Two helices against a cyanobacterial nucleotide-binding domain

A tryptophan lay among leucines and a proline on the helical face of the target, a CobQ/CobB/MinD/ParA nucleotide binding domain-containing protein from Cyanophyceae. A 93-residue minibinder met this face with two helices. All structures and binding outcomes described here came from computation, not measurement.

Target: MPVIGFINQKGGCGKSTAAVHYICWLKQQGRKVFLVDSDAQRTSSQWVESLQRDIPYKAIPEPDQILEELPKLMEMYEWVVVDAPAALSEATRAVVLWCDLAVIPCQPTGVDLSSASDTVRLVRQAQAIRKGQPKALMFISRAIQGTRLKGEAVQFLQQIPDVTPVPQVIHQRQIVADAYGQASSVFDLSGKAAKEASEEYDSLFKVMESAL

Starting binder: HRKEEREEEEEMLKKRIRRMMKYLFFFQMMEVMAMREIKEKEEEEEEDDDDDDDDEEEGEERKEDYKELLKLIKKIEDKLQAELKELMEELKQ

Structure prediction before any mutation:
Amino acid sequence: MPVIGFINQKGGCGKSTAAVHYICWLKQQGRKVFLVDSDAQRTSSQWVESLQRDIPYKAIPEPDQILEELPKLMEMYEWVVVDAPAALSEATRAVVLWCDLAVIPCQPTGVDLSSASDTVRLVRQAQAIRKGQPKALMFISRAIQGTRLKGEAVQFLQQIPDVTPVPQVIHQRQIVADAYGQASSVFDLSGKAAKEASEEYDSLFKVMESAL
Amino acid sequence: HRKEEREEEEEMLKKRIRRMMKYLFFFQMMEVMAMREIKEKEEEEEEDDDDDDDDEEEGEERKEDYKELLKLIKKIEDKLQAELKELMEELKQ
């Protein structure tokens, strides 16, 4: 039974968006999933609630409550997806100590790539004491189409040891904001933009599936 | 029917207890590994060489990170032990 942690130190990196879409992707496959939303903004739990698809969730901002609830949820659900806080808090560290897969979104800017290093360091330190666990994936989020910056960012990710770079880049797209505003996921929308966004997330999630 | 329900509940409780024991064991092993990492960093500091200045910031960050993880691991162990105690008391009912 996997625990999947979406983790990054910096807010606004697409962490909650990816977590919500992963849950939708798992639900479409008939998986029994649970969302733990530990982010102070509560974006992922509010989004999931708005979908009205019987996706169970709990907003757990307090680290001590995460420590108490997570093992219980792991007994009840096939898949537990954690949207960790946007800071390297005690809650974030707890998620890294429990999870089977750490998923680290990173924007393709030098400042965001540099700030991701603290998150990677935490995950690698956990791997040292957990005999190589969790497995770790890193992907470029919120890329701007038509720039060379995203290609350089993917090449940078390839140089990080013990973290698997995901070759699929998730582009910044208005259709994702439209999906949130329509109480939907990109998988539920029609049109070329929605199909392209869906294909990007599907590709990311297939790499995540292979890593489990 | 009621007898079957009680037997199923008892078996589920036993499965949960076994799983909590497994989690507790894993965190206890993580505790040993974290203490080992801290000890290795302390031994490197004791080998004291004036040329260590360039690596000192990285070494101190790694030691402090493991100390934070160790505190958290022990907290998780305490919570797992408390949950295990409650489950064992429930099994006696």

The tryptophan, W98, formed a nonpolar patch with the target's L67, P71 and L97, bordered by acidic D64, E68, E75 and E90 and basic R93 and R121. Each round mutated the running best, initially the starting binder.

Round 1. Against the target, R16→K, M20→L and D65→H made for a far worse predicted binder. In the first helix, R16 had grazed target E75 and M20 had rested on P71. In the second, D65 had paired with target R121 and hydrogen-bonded to Q125. Histidine lacks that negative charge, a plausible cost, but no reliable complex emerged to confirm it.

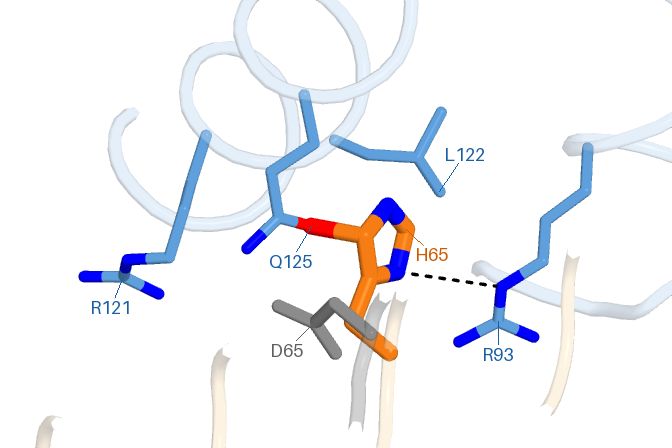
D65→H near target R93, R121, L122 and Q125, with the old side chain gray, the new orange and target residues blue. Each close-up shows one of several predicted models, with close polar atoms joined by dashes; the text counts only contacts that most of the models share.

Round 2. The R16→E, I73→L variant was predicted to bind much less strongly. The original residues made only glancing contacts, R16 with target E75 and I73 with target L97 and I129. Glutamate could repel E75, although the variant's placement was too uncertain to tell.

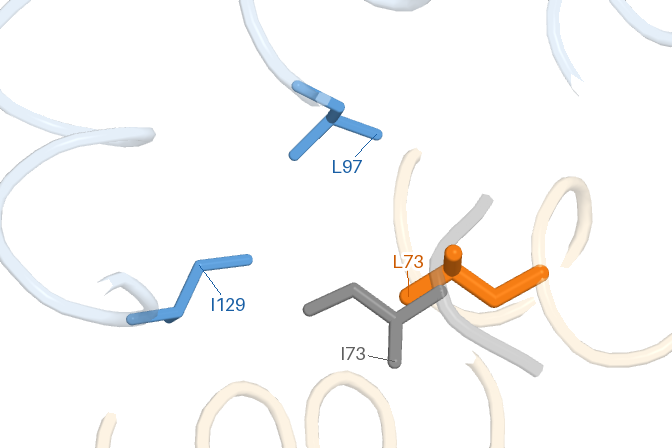
I73→L beside target L97 and I129.

Round 3. Modelled binding under Y23→W, R62→D and K75→R was roughly preserved. W23 covered target P71, M74 and W98, as tyrosine had. D62 turned a faint contact with target Q125 into a hydrogen bond. R75 kept the salt bridges to target D64 and E90 but left L67. The starting binder remained the running best.

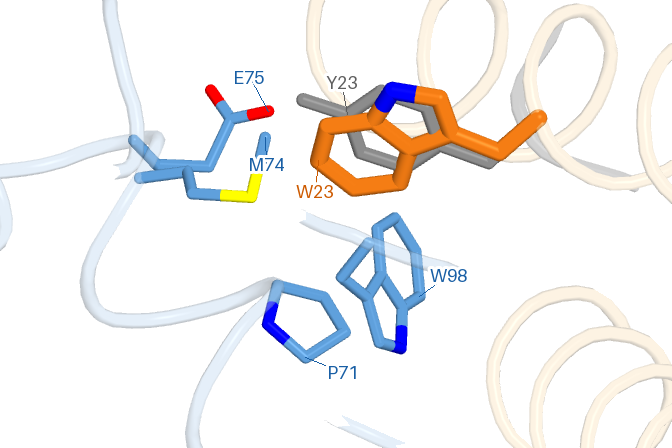
Y23→W with target P71, M74, E75 and W98.

Round 4. The M33→W, E61→W, L69→M variant, modelled with the target, was seemingly a far weaker binder, with no dependable arrangement. M33 had lain against target I129, L69 against R93 and L97, and E61 had skimmed R121. Two new indole rings may have crowded the interface, but no single mutation could be blamed.

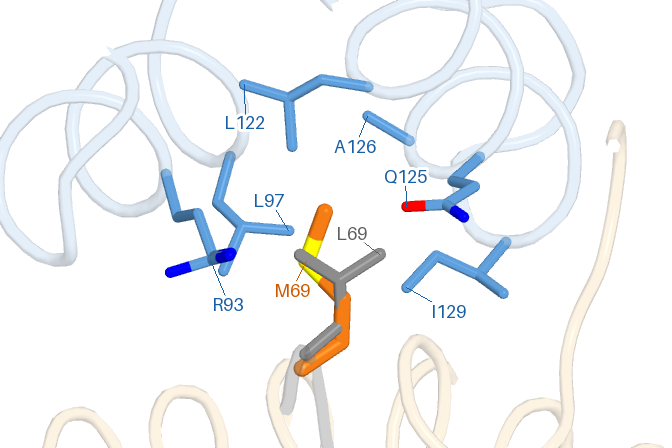
L69→M among target R93, L97, L122, Q125, A126 and I129.

Round 5. M33→I with D65→E had little predicted effect and was not kept. I33 held target I129 and also reached K131, while binder M30 gained contact with I129. E65 retained the salt bridge to target R121 and the hydrogen bond to Q125, suggesting that either acid's length would serve.

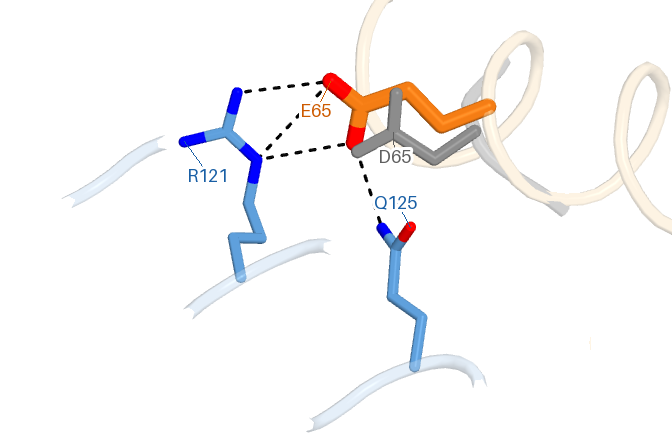
D65→E with target R121 and Q125.

Round 6. R62→Q, I73→A and L80→F yielded a much worse binder in the model, and no trustworthy complex. R62 and I73 had made only marginal contacts, whereas L80 had sat on target P71 and W98. Phenylalanine may have fitted poorly there, or alanine may have removed support between the binder's helices.

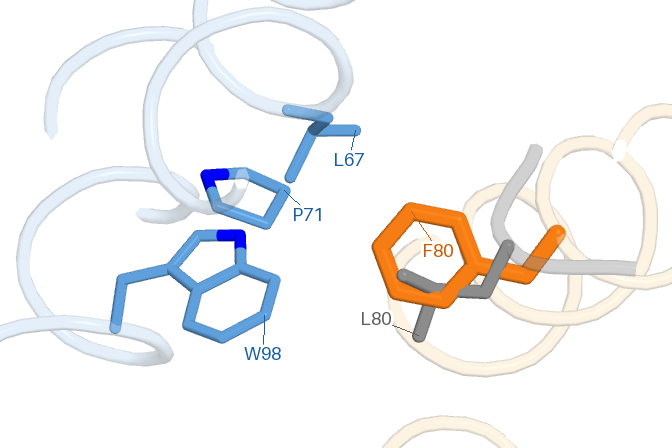
L80→F near target L67, P71 and W98.

Round 7. The E10→K, K14→R, Y23→W variant was expected to bind far less strongly. Positions 10 and 14, early in the first helix, had no lasting target contact before or after. W23 kept target M74 and W98 but lost P71. Since the same tryptophan was tolerated in round 3, the contacts did not readily explain so large a drop.

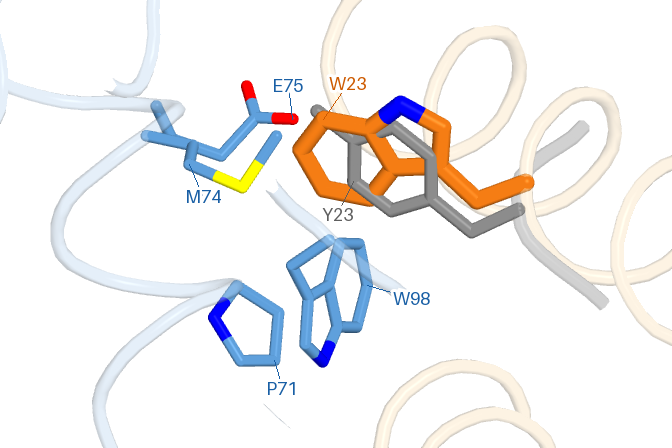
Y23→W beside target P71, M74, E75 and W98.

Round 8. Under L69→W and L80→I, computed binding was about the same. W69 extended beyond target R93 and L97 to V96, L122, Q125, A126 and I129, hydrogen-bonding to Q125. However, I80 let go of target P71 and W98, and binder D65 lost its salt bridge to R121. Gains and losses may have cancelled, and neither mutation was retained.

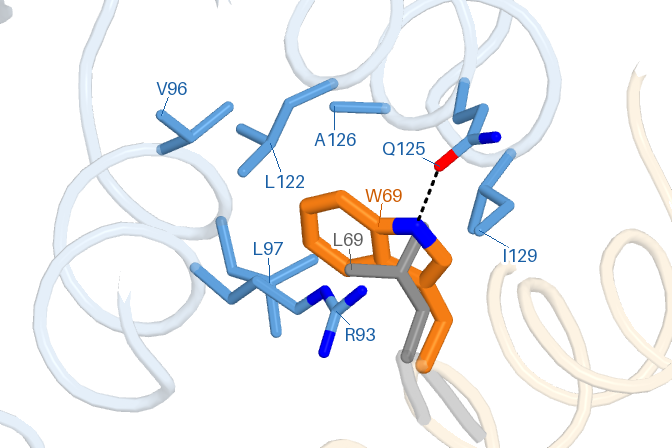
L69→W among target R93, V96, L97, L122, Q125, A126 and I129.

Round 9. Modelled in complex, the M30→G, Y66→F variant appeared far weaker and could not be placed with confidence. M30 had leaned on target R130, and Y66 on Q125 and I129. Glycine removes a side chain and tends to destabilize helices, while phenylalanine drops a hydroxyl. Either might have mattered.

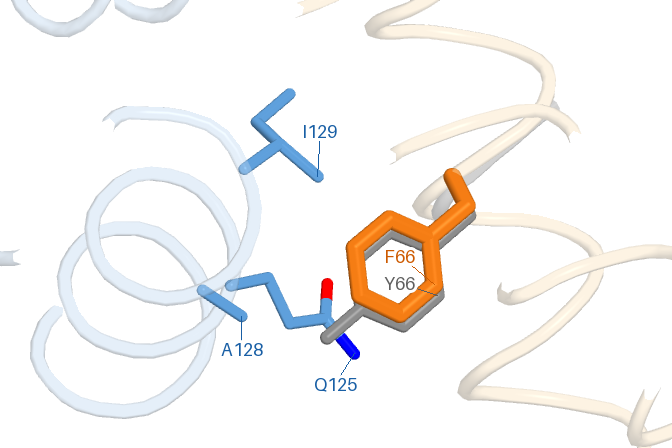
Y66→F near target Q125, A128 and I129.

Round 10. F27→W, Y66→N and L72→V were together predicted to be strongly unfavorable. W27 kept phenylalanine's contacts with target L97 and W98, but N66 scarcely reached Q125 and I129. V72 held target R93, A94 and L97 while losing L67 and E90, and binder K75 lost its salt bridge to D64. The two shorter side chains probably left the second helix less well seated.

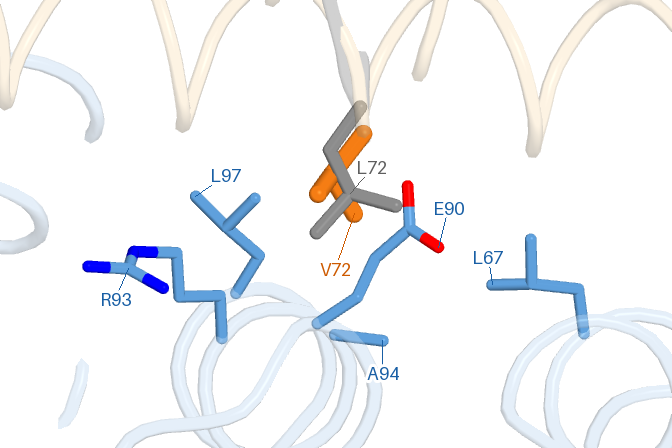
L72→V with target L67, E90, R93, A94 and L97.

Round 11. Against the target, M33→Y and L72→N made for a much poorer predicted binder, with no credible docking. M33 had touched target I129, and L72 had nestled among L67, E90, R93, A94 and L97. An amide is costly to bury in largely nonpolar surroundings, though the bulky tyrosine may have contributed too.

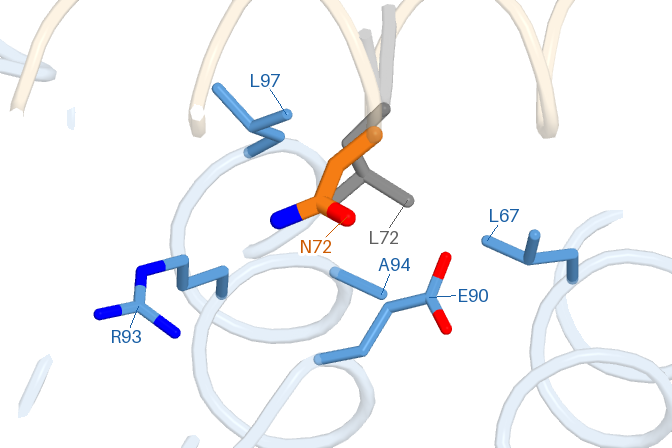
L72→N laid onto the earlier design's pose, among target L67, E90, R93, A94 and L97.

Round 12. The E61→Q, R62→D variant probably bound more strongly, according to the model, and became the running best. In the second helix, Q61 gave up a slight contact with target R121, while D62 hydrogen-bonded to Q125, which arginine had only brushed. Binder A34 lost target I129. An acid may suit this region near R121, but D62 had brought no net gain in round 3, so the credit belonged to the pair.

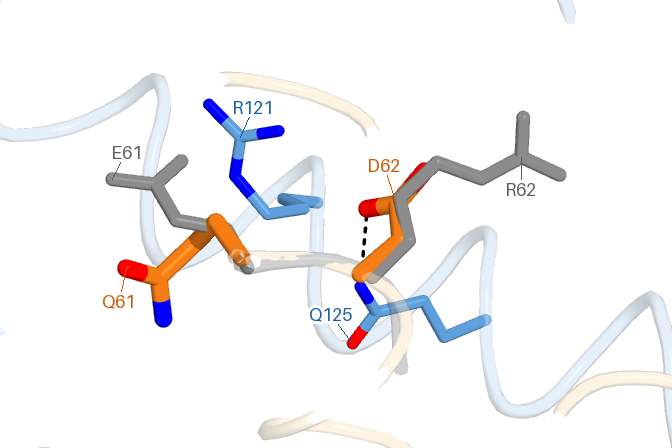
R62→D and E61→Q with target R121 and Q125.

Round 13. Predicted binding under F27→V and L69→Q was severely impaired, leaving no convincing complex. F27 had covered target L97 and W98, and L69 had lain on R93 and L97. Shrinking one and making the other polar likely stripped hydrophobic cover from both sides of L97.

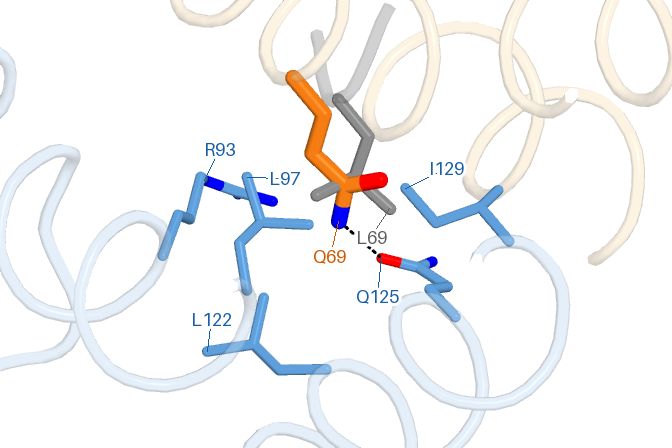
L69→Q near target R93, L97, L122, Q125 and I129.

Round 14. The Y23→W, M29→E, K79→R variant, modelled with the target, was seemingly a stronger binder, and all three mutations were carried forward. W23 added target E75 to the contacts with P71, M74 and W98. Position 29, previously without a steady partner, formed a salt bridge with K131 in a target loop. R79 stayed on target L67 and converted simple contact with D64 into a salt bridge, while binder I76 regained W98. Given tryptophan's mixed history, the new charge pairs were plausible contributors, though neither was tested alone.

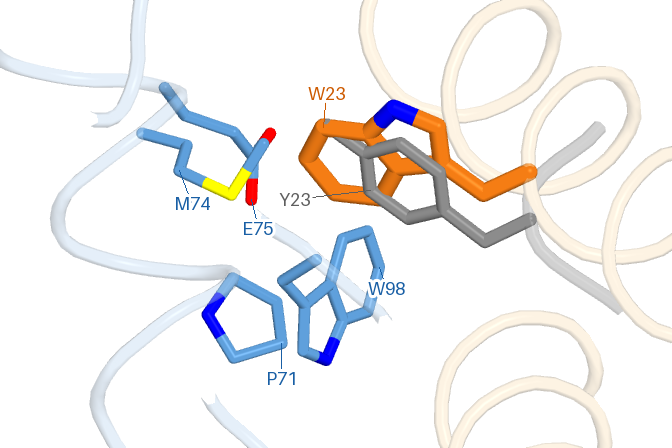
Y23→W against target P71, M74, E75 and W98.

Round 15. R19→K, E37→Q and Y66→Q proved highly unfavorable in the prediction. R19 had rested on target E75, whereas K19 only grazed M1, M74 and E75. Q37 gained a hydrogen bond to the backbone of target A128. Q66 lost I129 and hardly met Q125, and binder D65 lost its hydrogen bond to Q125. The new bond apparently could not offset the loosened packing.

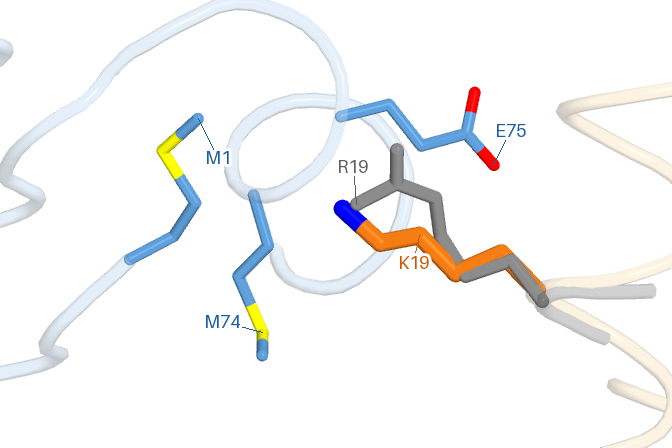
R19→K near target M1, M74 and E75.

Round 16. M33→L, D62→N and I73→L gave a far worse predicted binder. L33 still touched target I129 and N62 still hydrogen-bonded to Q125, but L73 lost a faint contact with I129. Elsewhere, binder R16 lost a salt bridge to E75, W23 left M74 and L72 left E90, while D65 gained a salt bridge to R93. These scattered changes suggested a shifted fit, without revealing which mutation caused it.

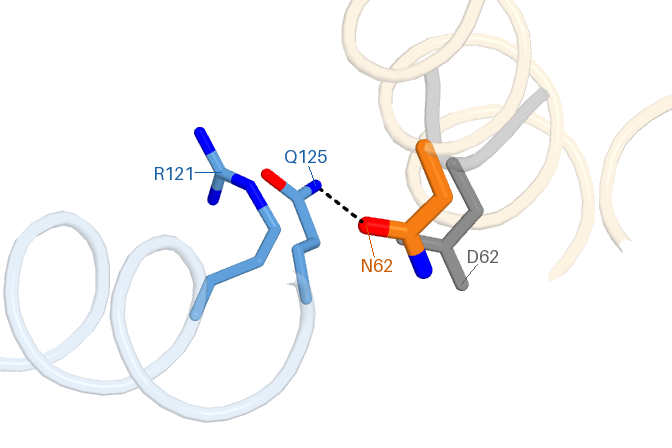
D62→N with target R121 and Q125.

The best design overall came from round 14 and carried Y23→W, M29→E, E61→Q, R62→D and K79→R. Its interface was modelled with confidence, and its predicted binding was far better than the starting binder's.

Final binder: HRKEEREEEEEMLKKRIRRMMKWLFFFQEMEVMAMREIKEKEEEEEEDDDDDDDDEEEGEQDKEDYKELLKLIKKIEDRLQAELKELMEELKQ

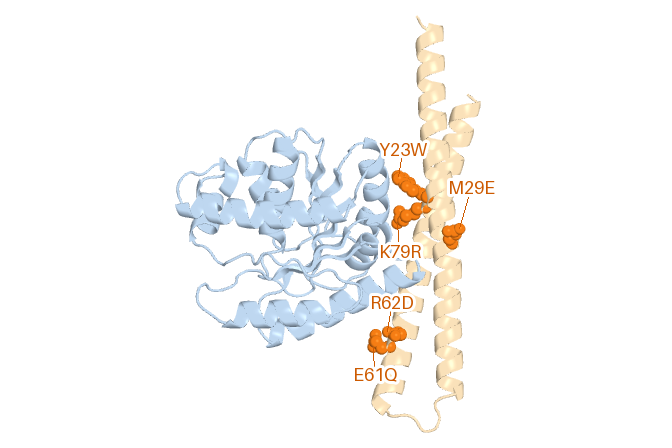
The final complex, with the target pale blue, the binder pale orange and side chains differing from the start as orange spheres.

The predictions favored a hydrophobic center. Aromatic binder residues at 23 and 27 covered target W98, and aliphatic L69, L72 and I76 lay across L67, A94 and L97. Y66 and methionine or isoleucine at 33 held target I129. Around this center, they favored complementary charge: arginines at binder 16 and 19 by target E75, basic residues at 75 and 79 by D64, with 75 also reaching E90, and acids at 29 by K131 and at 65 by R121. D62, accompanied by Q61, added a hydrogen bond to target Q125.

The predictions argued against smaller or more polar residues at binder 27, 66, 69 and 72, glycine at 30 and aromatics at 33. Every variant that replaced R16 or I73 also fared badly, and a larger footprint at 69 brought no net gain. Because mutations always came in groups, these preferences remained inferences about combinations.